Editing a 70-residue minibinder against SarZ

The target was the HTH-type transcriptional regulator SarZ from Eubacteriales: MEVNEFSMKLNNLLIDTYDVLQQVEEWKVKKNTHLNLTISELHLLEVIGKYGDEGASISDIANDLSFTLPTITVAINKLVKKGYVTKRKSEEDKRMVYVTLTKMGKKVDNVHRYIHLKITREIAKDLEPDEQDALLRGLMKINSFFRQYLNN

The starting binder was: SKAEKIKKLLLEKSKKYAEEHGVSEETVQKAIDALVDDDFEKLDEVMDDVPDIFPPLLDDFMEIEEEFNN

Folding the sequences together gives this model.
Amino acid sequence: MEVNEFSMKLNNLLIDTYDVLQQVEEWKVKKNTHLNLTISELHLLEVIGKYGDEGASISDIANDLSFTLPTITVAINKLVKKGYVTKRKSEEDKRMVYVTLTKMGKKVDNVHRYIHLKITREIAKDLEPDEQDALLRGLMKINSFFRQYLNN
Amino acid sequence: SKAEKIKKLLLEKSKKYAEEHGVSEETVQKAIDALVDDDFEKLDEVMDDVPDIFPPLLDDFMEIEEEFNN
Repeated sequence: MEVNEFSMKLNNLLIDTYDVLQQVEEWKVKKNTHLNLTISELHLLEVIGKYGDEGASISDIANDLSFTLPTITVAINKLVKKGYVTKRKSEEDKRMVYVTLTKMGKKVDNVHRYIHLKITREIAKDLEPDEQDALLRGLMKINSFFRQYLNN
Repeated sequence: SKAEKIKKLLLEKSKKYAEEHGVSEETVQKAIDALVDDDFEKLDEVMDDVPDIFPPLLDDFMEIEEEFNN
């Protein structure tokens, strides 16, 4: 396969696969929990969950997601209203606000993680072992390529 | 069976975080059974009751399954 033809096919597949994956994740979470959450909301819950019961500051979340503080603040307030997260003020510095998952937020995040396992298993069933190996090697190279742009 | 072997390994690995979160062995076994048997209804019930043990349990499950398939 010529490099230009491969590049065009790869570009189309990456874009389409990303879009379809997001739609499938949202649909499966809705189907299994009967709750309507966008992929952005699911990722936000995942980031908050990494910090456990100690919680995450809004600036921690903004940095992890590469968004502005106002954007994250609006998103967090929507999740608070929906009952998936809660805010608390620090006793030592009342200007500091920490965000934690509620019990419902933890449940949704756990369902989302389980759905990822199920999706990858369904994909694997359609692949021969040599196809699985080639796919993983290719994805590892692609992942490494993009990570070089996330200079820390 | 393969499933029963995986359940036994999961129970051993789970002791650390089950104790940390104050979750009984019976409750952990219910979560393990639901996860290994792919029973979402039972898994949903466990995630309502003891959501904090699920992330490490899922991580251990995936690691153990990888070892059995290799």

The site lay mostly along a helical stretch of SarZ from Lys103 to Arg121, with Lys31 to Leu35 alongside. It offered positive charges (Lys103, Lys106, Lys107, Arg113, Lys118, Arg121), the polar Asn110, and nonpolar surface around Val108, Val111, Tyr114, Ile115 and Leu117. The binder faced it mainly with helix 3, helped by helix 2 and the loop between them.

All structures and binding changes here were predicted computationally, and none was confirmed by measurement. Each step edited the best binder so far, which I call the parent.

Step 1 was Met47Ser, in helix 3, where the methionine rested against target Asn110. The variant was predicted to be about as able to bind as the parent. The serine touched target Lys107 instead, and binder Asp44 lost its salt bridge to that lysine. Methionine apparently offered little net advantage, but it stayed, since a tie always left the parent in place.

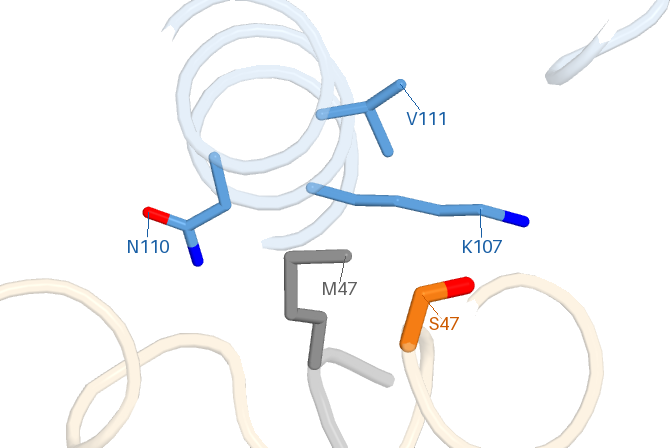
Met47Ser near target Lys107, Asn110 and Val111, with the old side chain in gray, the new one in orange and target residues in blue. Dashes in these pictures mark polar contacts in a single prediction; only those that persist from model to model count as bonds in the text.

Step 2, Phe54Met, replaced a helix 3 ring that lay against target Asn110 and Tyr114. What came out was no real shift in predicted binding. Methionine kept only the Asn110 contact, so a flexible nonpolar chain seemed an adequate substitute.

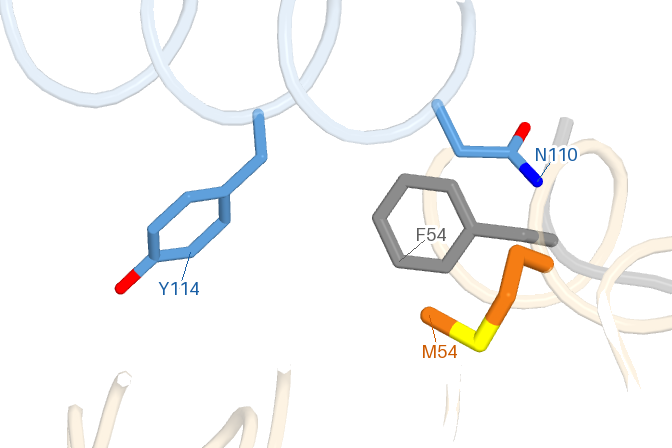
Phe54Met beside target Asn110 and Tyr114.

Step 3 was Phe40Met+Leu43Gln+Met47Val, all in helix 3. Phe40 had touched target Asn32, Val111 and Tyr114, Leu43 had touched Tyr114, and Met47 had touched Asn110. Against the parent, the variant was predicted to bind more weakly. It could not be placed reliably on the target. Stripping nonpolar cover from Tyr114 was a plausible cause, though no single edit could be blamed.

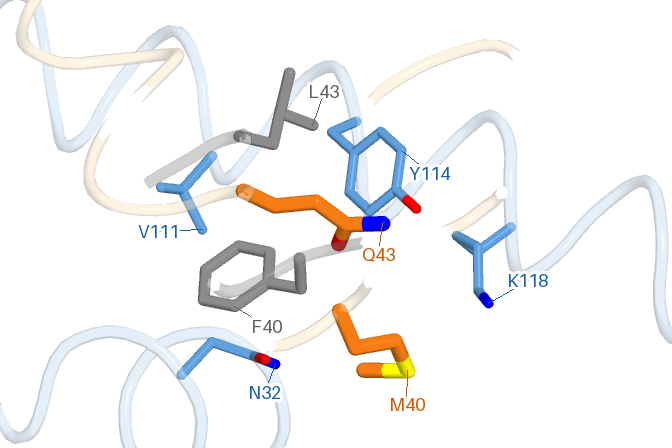
Phe40Met and Leu43Gln laid onto the parent's pose, with target Asn32, Val111, Tyr114 and Lys118.

Step 4, Met47Arg, returned to the methionine beside target Asn110. It was a predicted loss for binding. No dependable binding pose emerged, but a positive charge so near target Lys107 may have been repelled.

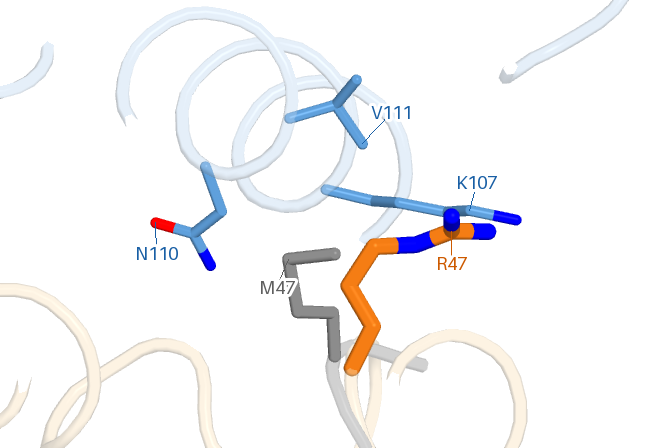
Met47Arg laid onto the parent's pose, with target Lys107, Asn110 and Val111.

Step 5, Phe40Tyr, added a hydroxyl to the ring that touched target Asn32, Val111 and Tyr114. This was expected to leave the binder about as able to bind. The tyrosine lay against target Tyr114 and Lys118, while binder Leu58 gained contact with Tyr114 and binder Phe61 lost it with target Arg121. These exchanges may have cancelled out.

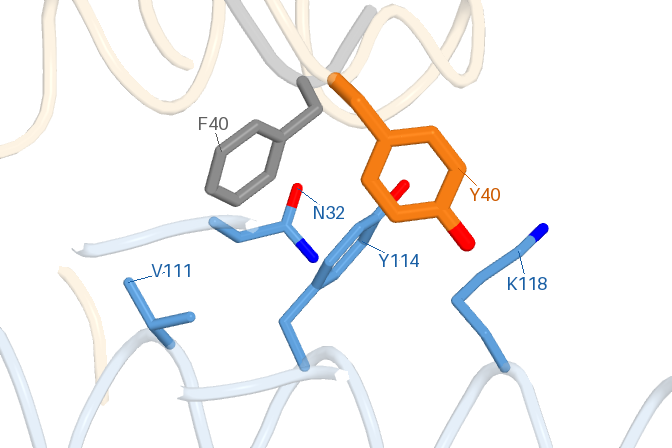
Phe40Tyr among target Asn32, Val111, Tyr114 and Lys118.

Step 6, Leu35Ala, shortened the binder's helix 2 leucine that leaned on target Tyr114. The result was a decline in predicted binding. The modelled complex was too uncertain to read contacts from, but alanine was probably too short to cover the tyrosine ring.

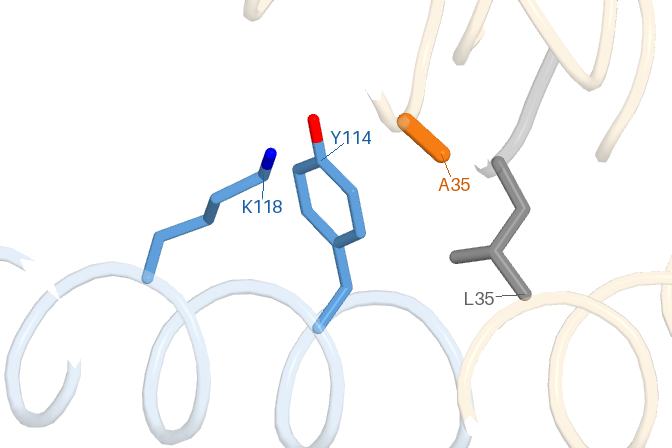
Binder Leu35Ala near target Tyr114 and Lys118.

Step 7 was Asp44Phe, in helix 3, where the aspartate formed a salt bridge with target Lys107. Compared with the parent, the variant was predicted to bind tighter, and it became the new parent. The ring packed against target Thr33, Lys107 and Val111, and there was a backbone hydrogen bond with Lys107. Covering the valine and the lysine's hydrocarbon stem was probably worth more than a salt bridge competing with water.

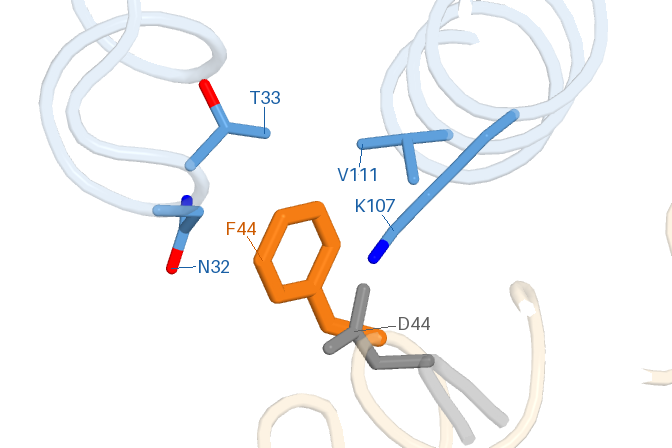
Asp44Phe with target Asn32, Thr33, Lys107 and Val111.

Step 8, Phe54Leu, replaced the ring lying on target Asn110 and Tyr114. It was a computed loss for binding. Leucine kept Asn110 and lost Tyr114, while binder Met47 picked up target Val111. Methionine at 54 had lost the same contact harmlessly, so that alone did not explain the result. Leucine's branched shape may have fitted less well, though the parent had also changed.

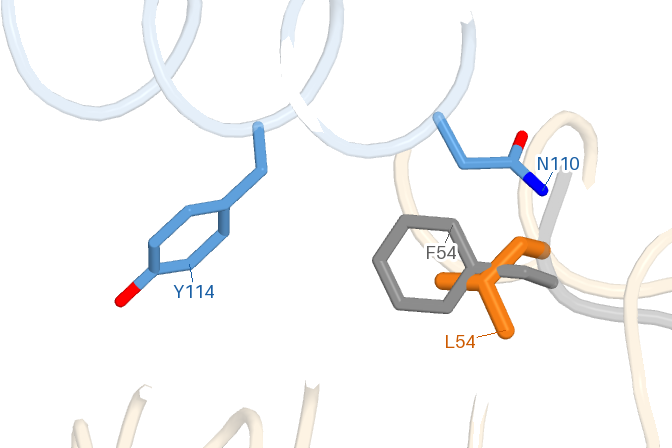
Phe54Leu beside target Asn110 and Tyr114.

Step 9 was Phe40Ile+Pro51Asn+Glu65Asp, along helix 3. Phe40 had touched target Asn32, Val111 and Tyr114. Pro51 had rested on target Lys106 with a backbone hydrogen bond to Asn110, and Glu65 had paired with target Arg121. The variant was predicted to be better able to bind, and all three edits were carried forward.

Ile40 touched target Asn32, Tyr114 and Ile115, and Asp65 kept the salt bridge. Asn51 retained proline's contacts, packed against target Lys107, and added hydrogen bonds to Asn110 and to the backbone of Lys103 and Lys107. Elsewhere, binder Phe44 reached target Val108 and binder Met62 reached Arg121, while binder Pro55 left Asn110. The asparagine's bonds looked the likeliest cause, but this step alone could not separate the edits.

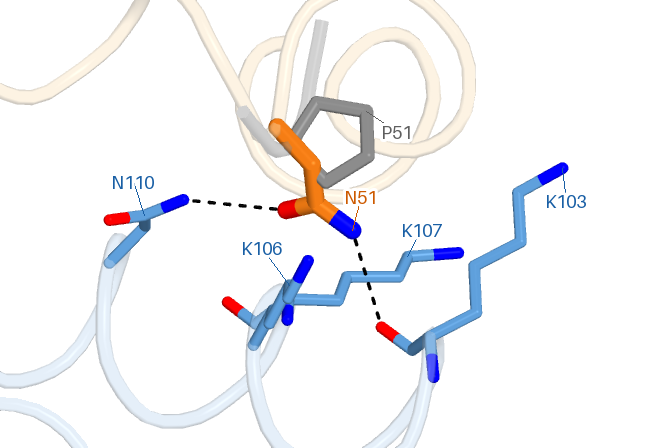
Pro51Asn with target Lys103, Lys106, Lys107 and Asn110.

Step 10, Asp65Glu, restored the longer acid at the position paired with target Arg121. It gave no appreciable shift in predicted binding. The salt bridge persisted, suggesting that either acid served and that Glu65Asp had contributed little to the previous gain.

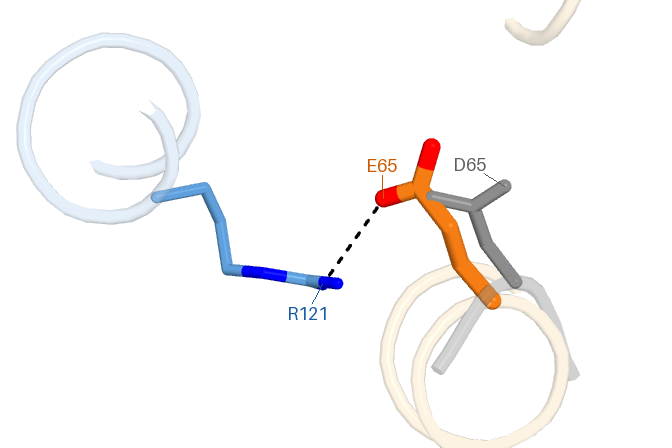
Asp65Glu opposite target Arg121.

Step 11 was Met47Leu, at a methionine that by now touched target Lys107 and Asn110. Set against the parent, the variant bound tighter in the prediction, and it was kept. Leucine touched the same residues, so the contacts offered no explanation. Being nonpolar, less flexible than methionine and well suited to a helix, it may have filled the space at a lower cost.

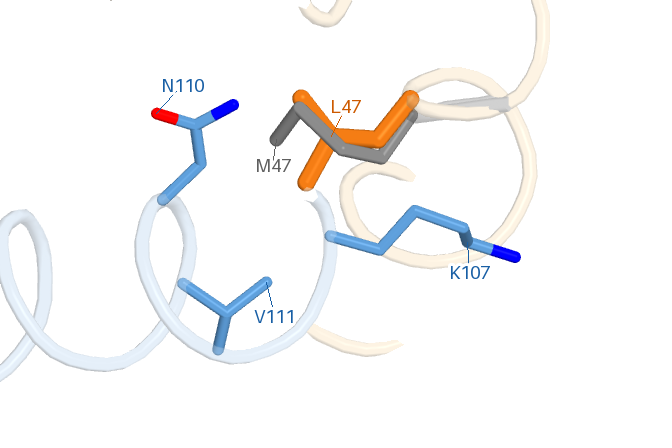
Met47Leu near target Lys107, Asn110 and Val111.

Step 12, Glu45Asp, shortened a helix 3 acid that only grazed target Lys107. The edit was computed to be binding-neutral. Aspartate kept both the charge and the marginal contact, so the target probably saw little difference.

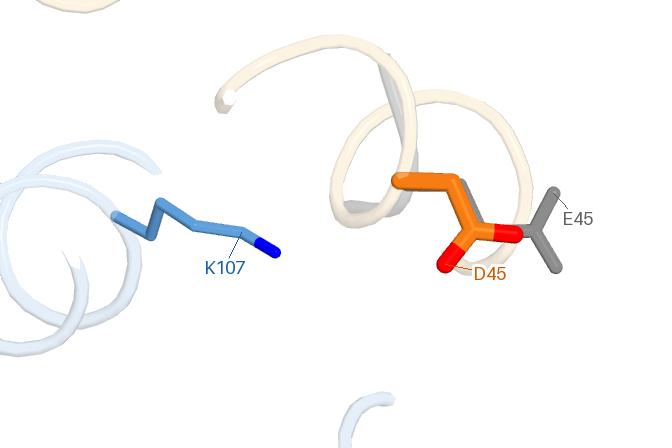
Glu45Asp near target Lys107.

Step 13 was Leu11Phe+Tyr17Arg+Glu45Asp, combining that same edit with two in helix 1, at residues with no lasting target contact. The variant was expected to bind about as well as the parent. Phe11 and Arg17 did not engage the target either, and Asp45 still only brushed Lys107, which likely explained the tie.

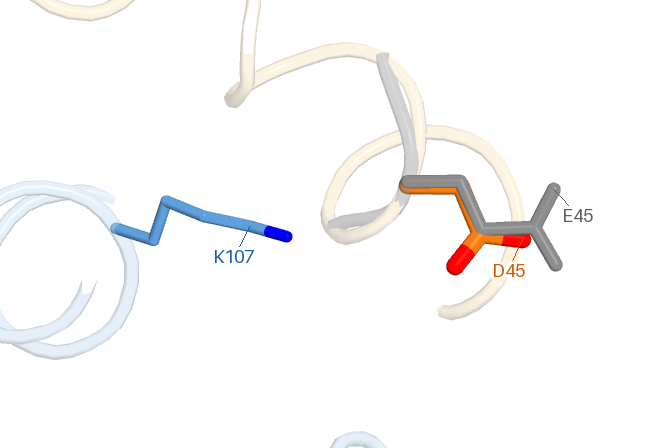
Glu45Asp, from the step 13 combination, near target Lys107.

Step 14 was Val28Leu+Lys42Leu+Glu45Asp. Neither Val28 in helix 2 nor Lys42 in helix 3 had held a target contact, and Glu45 sat at the fringe by target Lys107. Together the edits brought no real change in predicted binding. Both leucines stayed off the interface and Asp45 stayed marginal, so the extra nonpolar surface presumably had no target surface to cover.

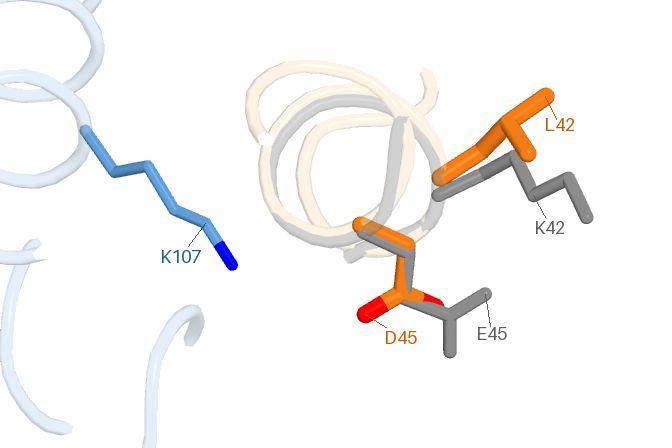
Glu45Asp and Lys42Leu with target Lys107.

Step 15 took Val28Leu alone, away from the interface. Variant and parent were predicted to bind about the same. Leucine again found no partner on the target, which argued against its having hidden an effect in step 14.

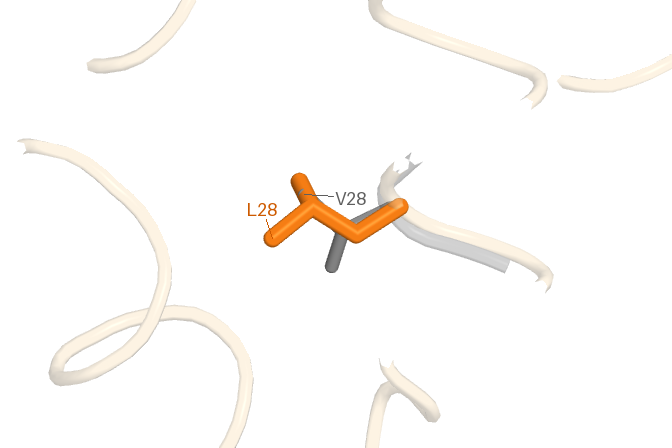
Val28Leu, with no target residue close enough to draw.

Step 16, Asn51Asp, changed the amide that hydrogen-bonded to target Asn110 and the backbone of Lys103 and Lys107. It was a large predicted loss for binding. Aspartate gained a salt bridge to Lys103 and still touched target Lys106, but the hydrogen bonds vanished. The two side chains are nearly the same size, so the likely cause was that a carboxylate cannot donate hydrogen bonds as an amide does.

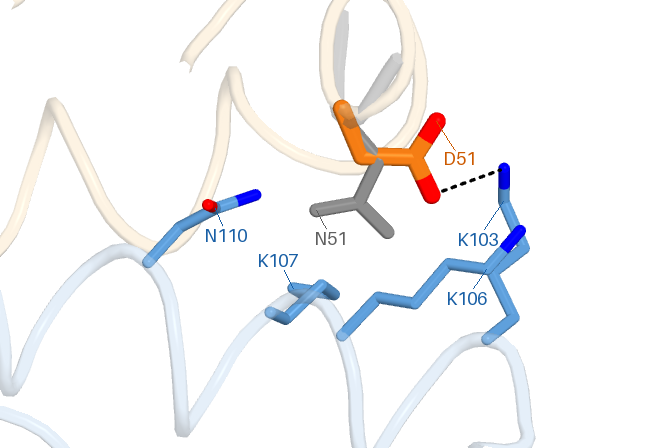
Asn51Asp with target Lys103, Lys106, Lys107 and Asn110.

Step 17, Asn51Pro, swapped that same hydrogen-bonding asparagine for the original residue. This was predicted to leave the binder far less able to bind. Proline kept only the packing against target Lys106 and the backbone hydrogen bond to Asn110. Like aspartate, it had no donor to offer, and this isolated reversal pointed to Asn51 as a major source of the gain in step 9.

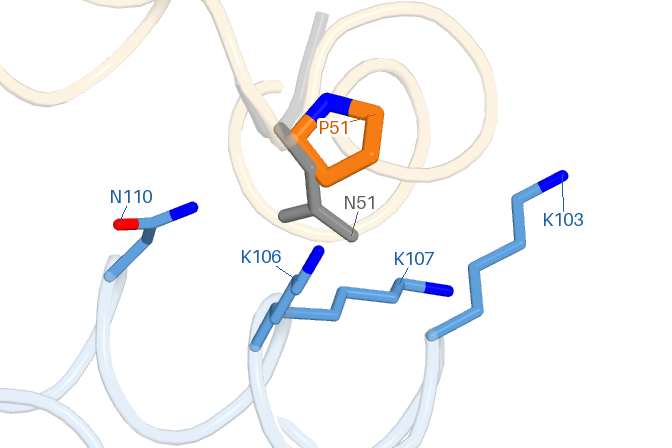
Asn51Pro with target Lys103, Lys106, Lys107 and Asn110.

Step 18 was Asp38Glu+Phe44Trp+Phe54Met. Asp38, in the loop, had hydrogen-bonded to target Tyr114 and paired with Lys118. Phe44 had covered target Thr33, Lys107, Val108 and Val111, and Phe54 had touched Asn110 and Tyr114. The combination produced no clear shift in computed binding.

Glu38 lost the Tyr114 bond and moved its salt bridge to target Arg121. Trp44 additionally reached the target's Leu35 and Met104, and Met54 gave up Tyr114. Gains and losses may have balanced, or each edit may have mattered little.

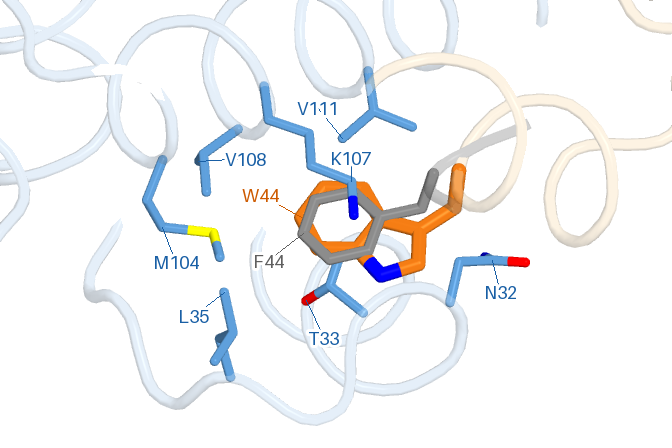
Phe44Trp among target Asn32, Thr33, Leu35, Met104, Lys107, Val108 and Val111.

Step 19 was Asp48Glu+Asp52Asn+Phe61Ile, in helix 3. Asp48 had a backbone hydrogen bond with target Lys103 and a salt bridge to Lys107, Asp52 paired with target Lys106, and Phe61 hardly reached target Tyr114. Relative to the parent, the variant was predicted to bind more weakly. Glu48 lost the hydrogen bond and switched its salt bridge to Lys103, Asn52 only hydrogen-bonded to Lys106, and Ile61 made no consistent contact. Poorer pairing with the lysines was a reasonable explanation, although none of these edits was tried alone.

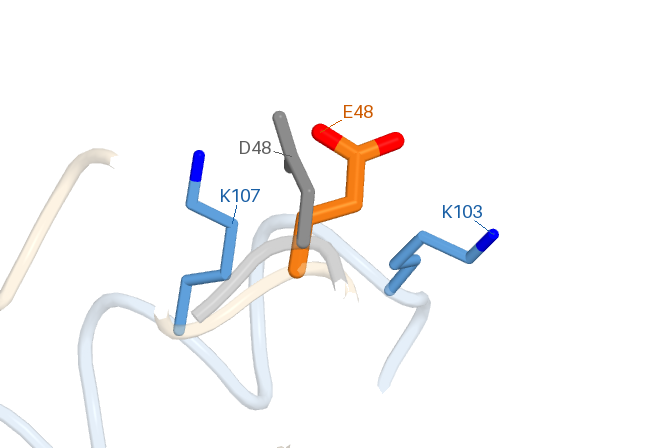
Asp48Glu beside target Lys103 and Lys107.

The best design overall was the parent from step 11, carrying Phe40Ile+Asp44Phe+Met47Leu+Pro51Asn+Glu65Asp. It was predicted to bind far better than the start, with a confidently modelled interface. Its sequence was: SKAEKIKKLLLEKSKKYAEEHGVSEETVQKAIDALVDDDIEKLFEVLDDVNDIFPPLLDDFMEIDEEFNN

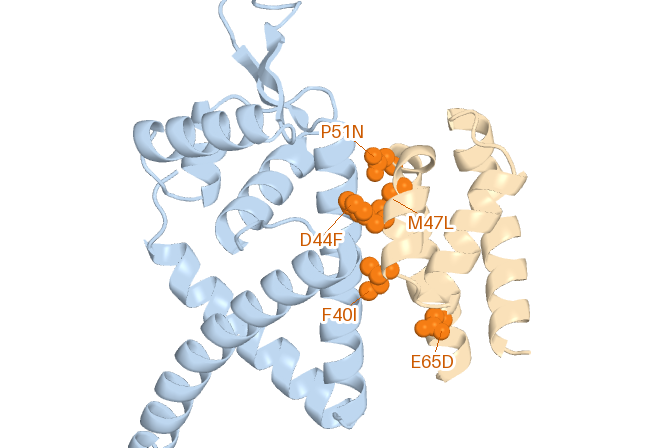
The whole final complex, with the target in pale blue, the binder in pale orange and side chains that differ from the start as orange spheres.

For a binder to this site, the predictions most clearly favored asparagine at 51, hydrogen-bonding to target Asn110 and the nearby backbone. They also favored an aromatic ring at 44, over target Val108 and Val111, and leucine at 47. Around target Tyr114 they supported keeping leucine at 35, phenylalanine or methionine at 54 and, less certainly, bulky hydrophobic residues at 40 and 43. Aspartates at 48 and 52 seemed worth keeping opposite the target's lysines, and either acid served at 65.

The predictions argued against aspartate or proline at 51, arginine at 47, alanine at 35 and leucine at 54, and showed no benefit from the edits away from the interface. Even on this positively charged site, a new salt bridge was a poor trade for well-placed hydrogen bonds.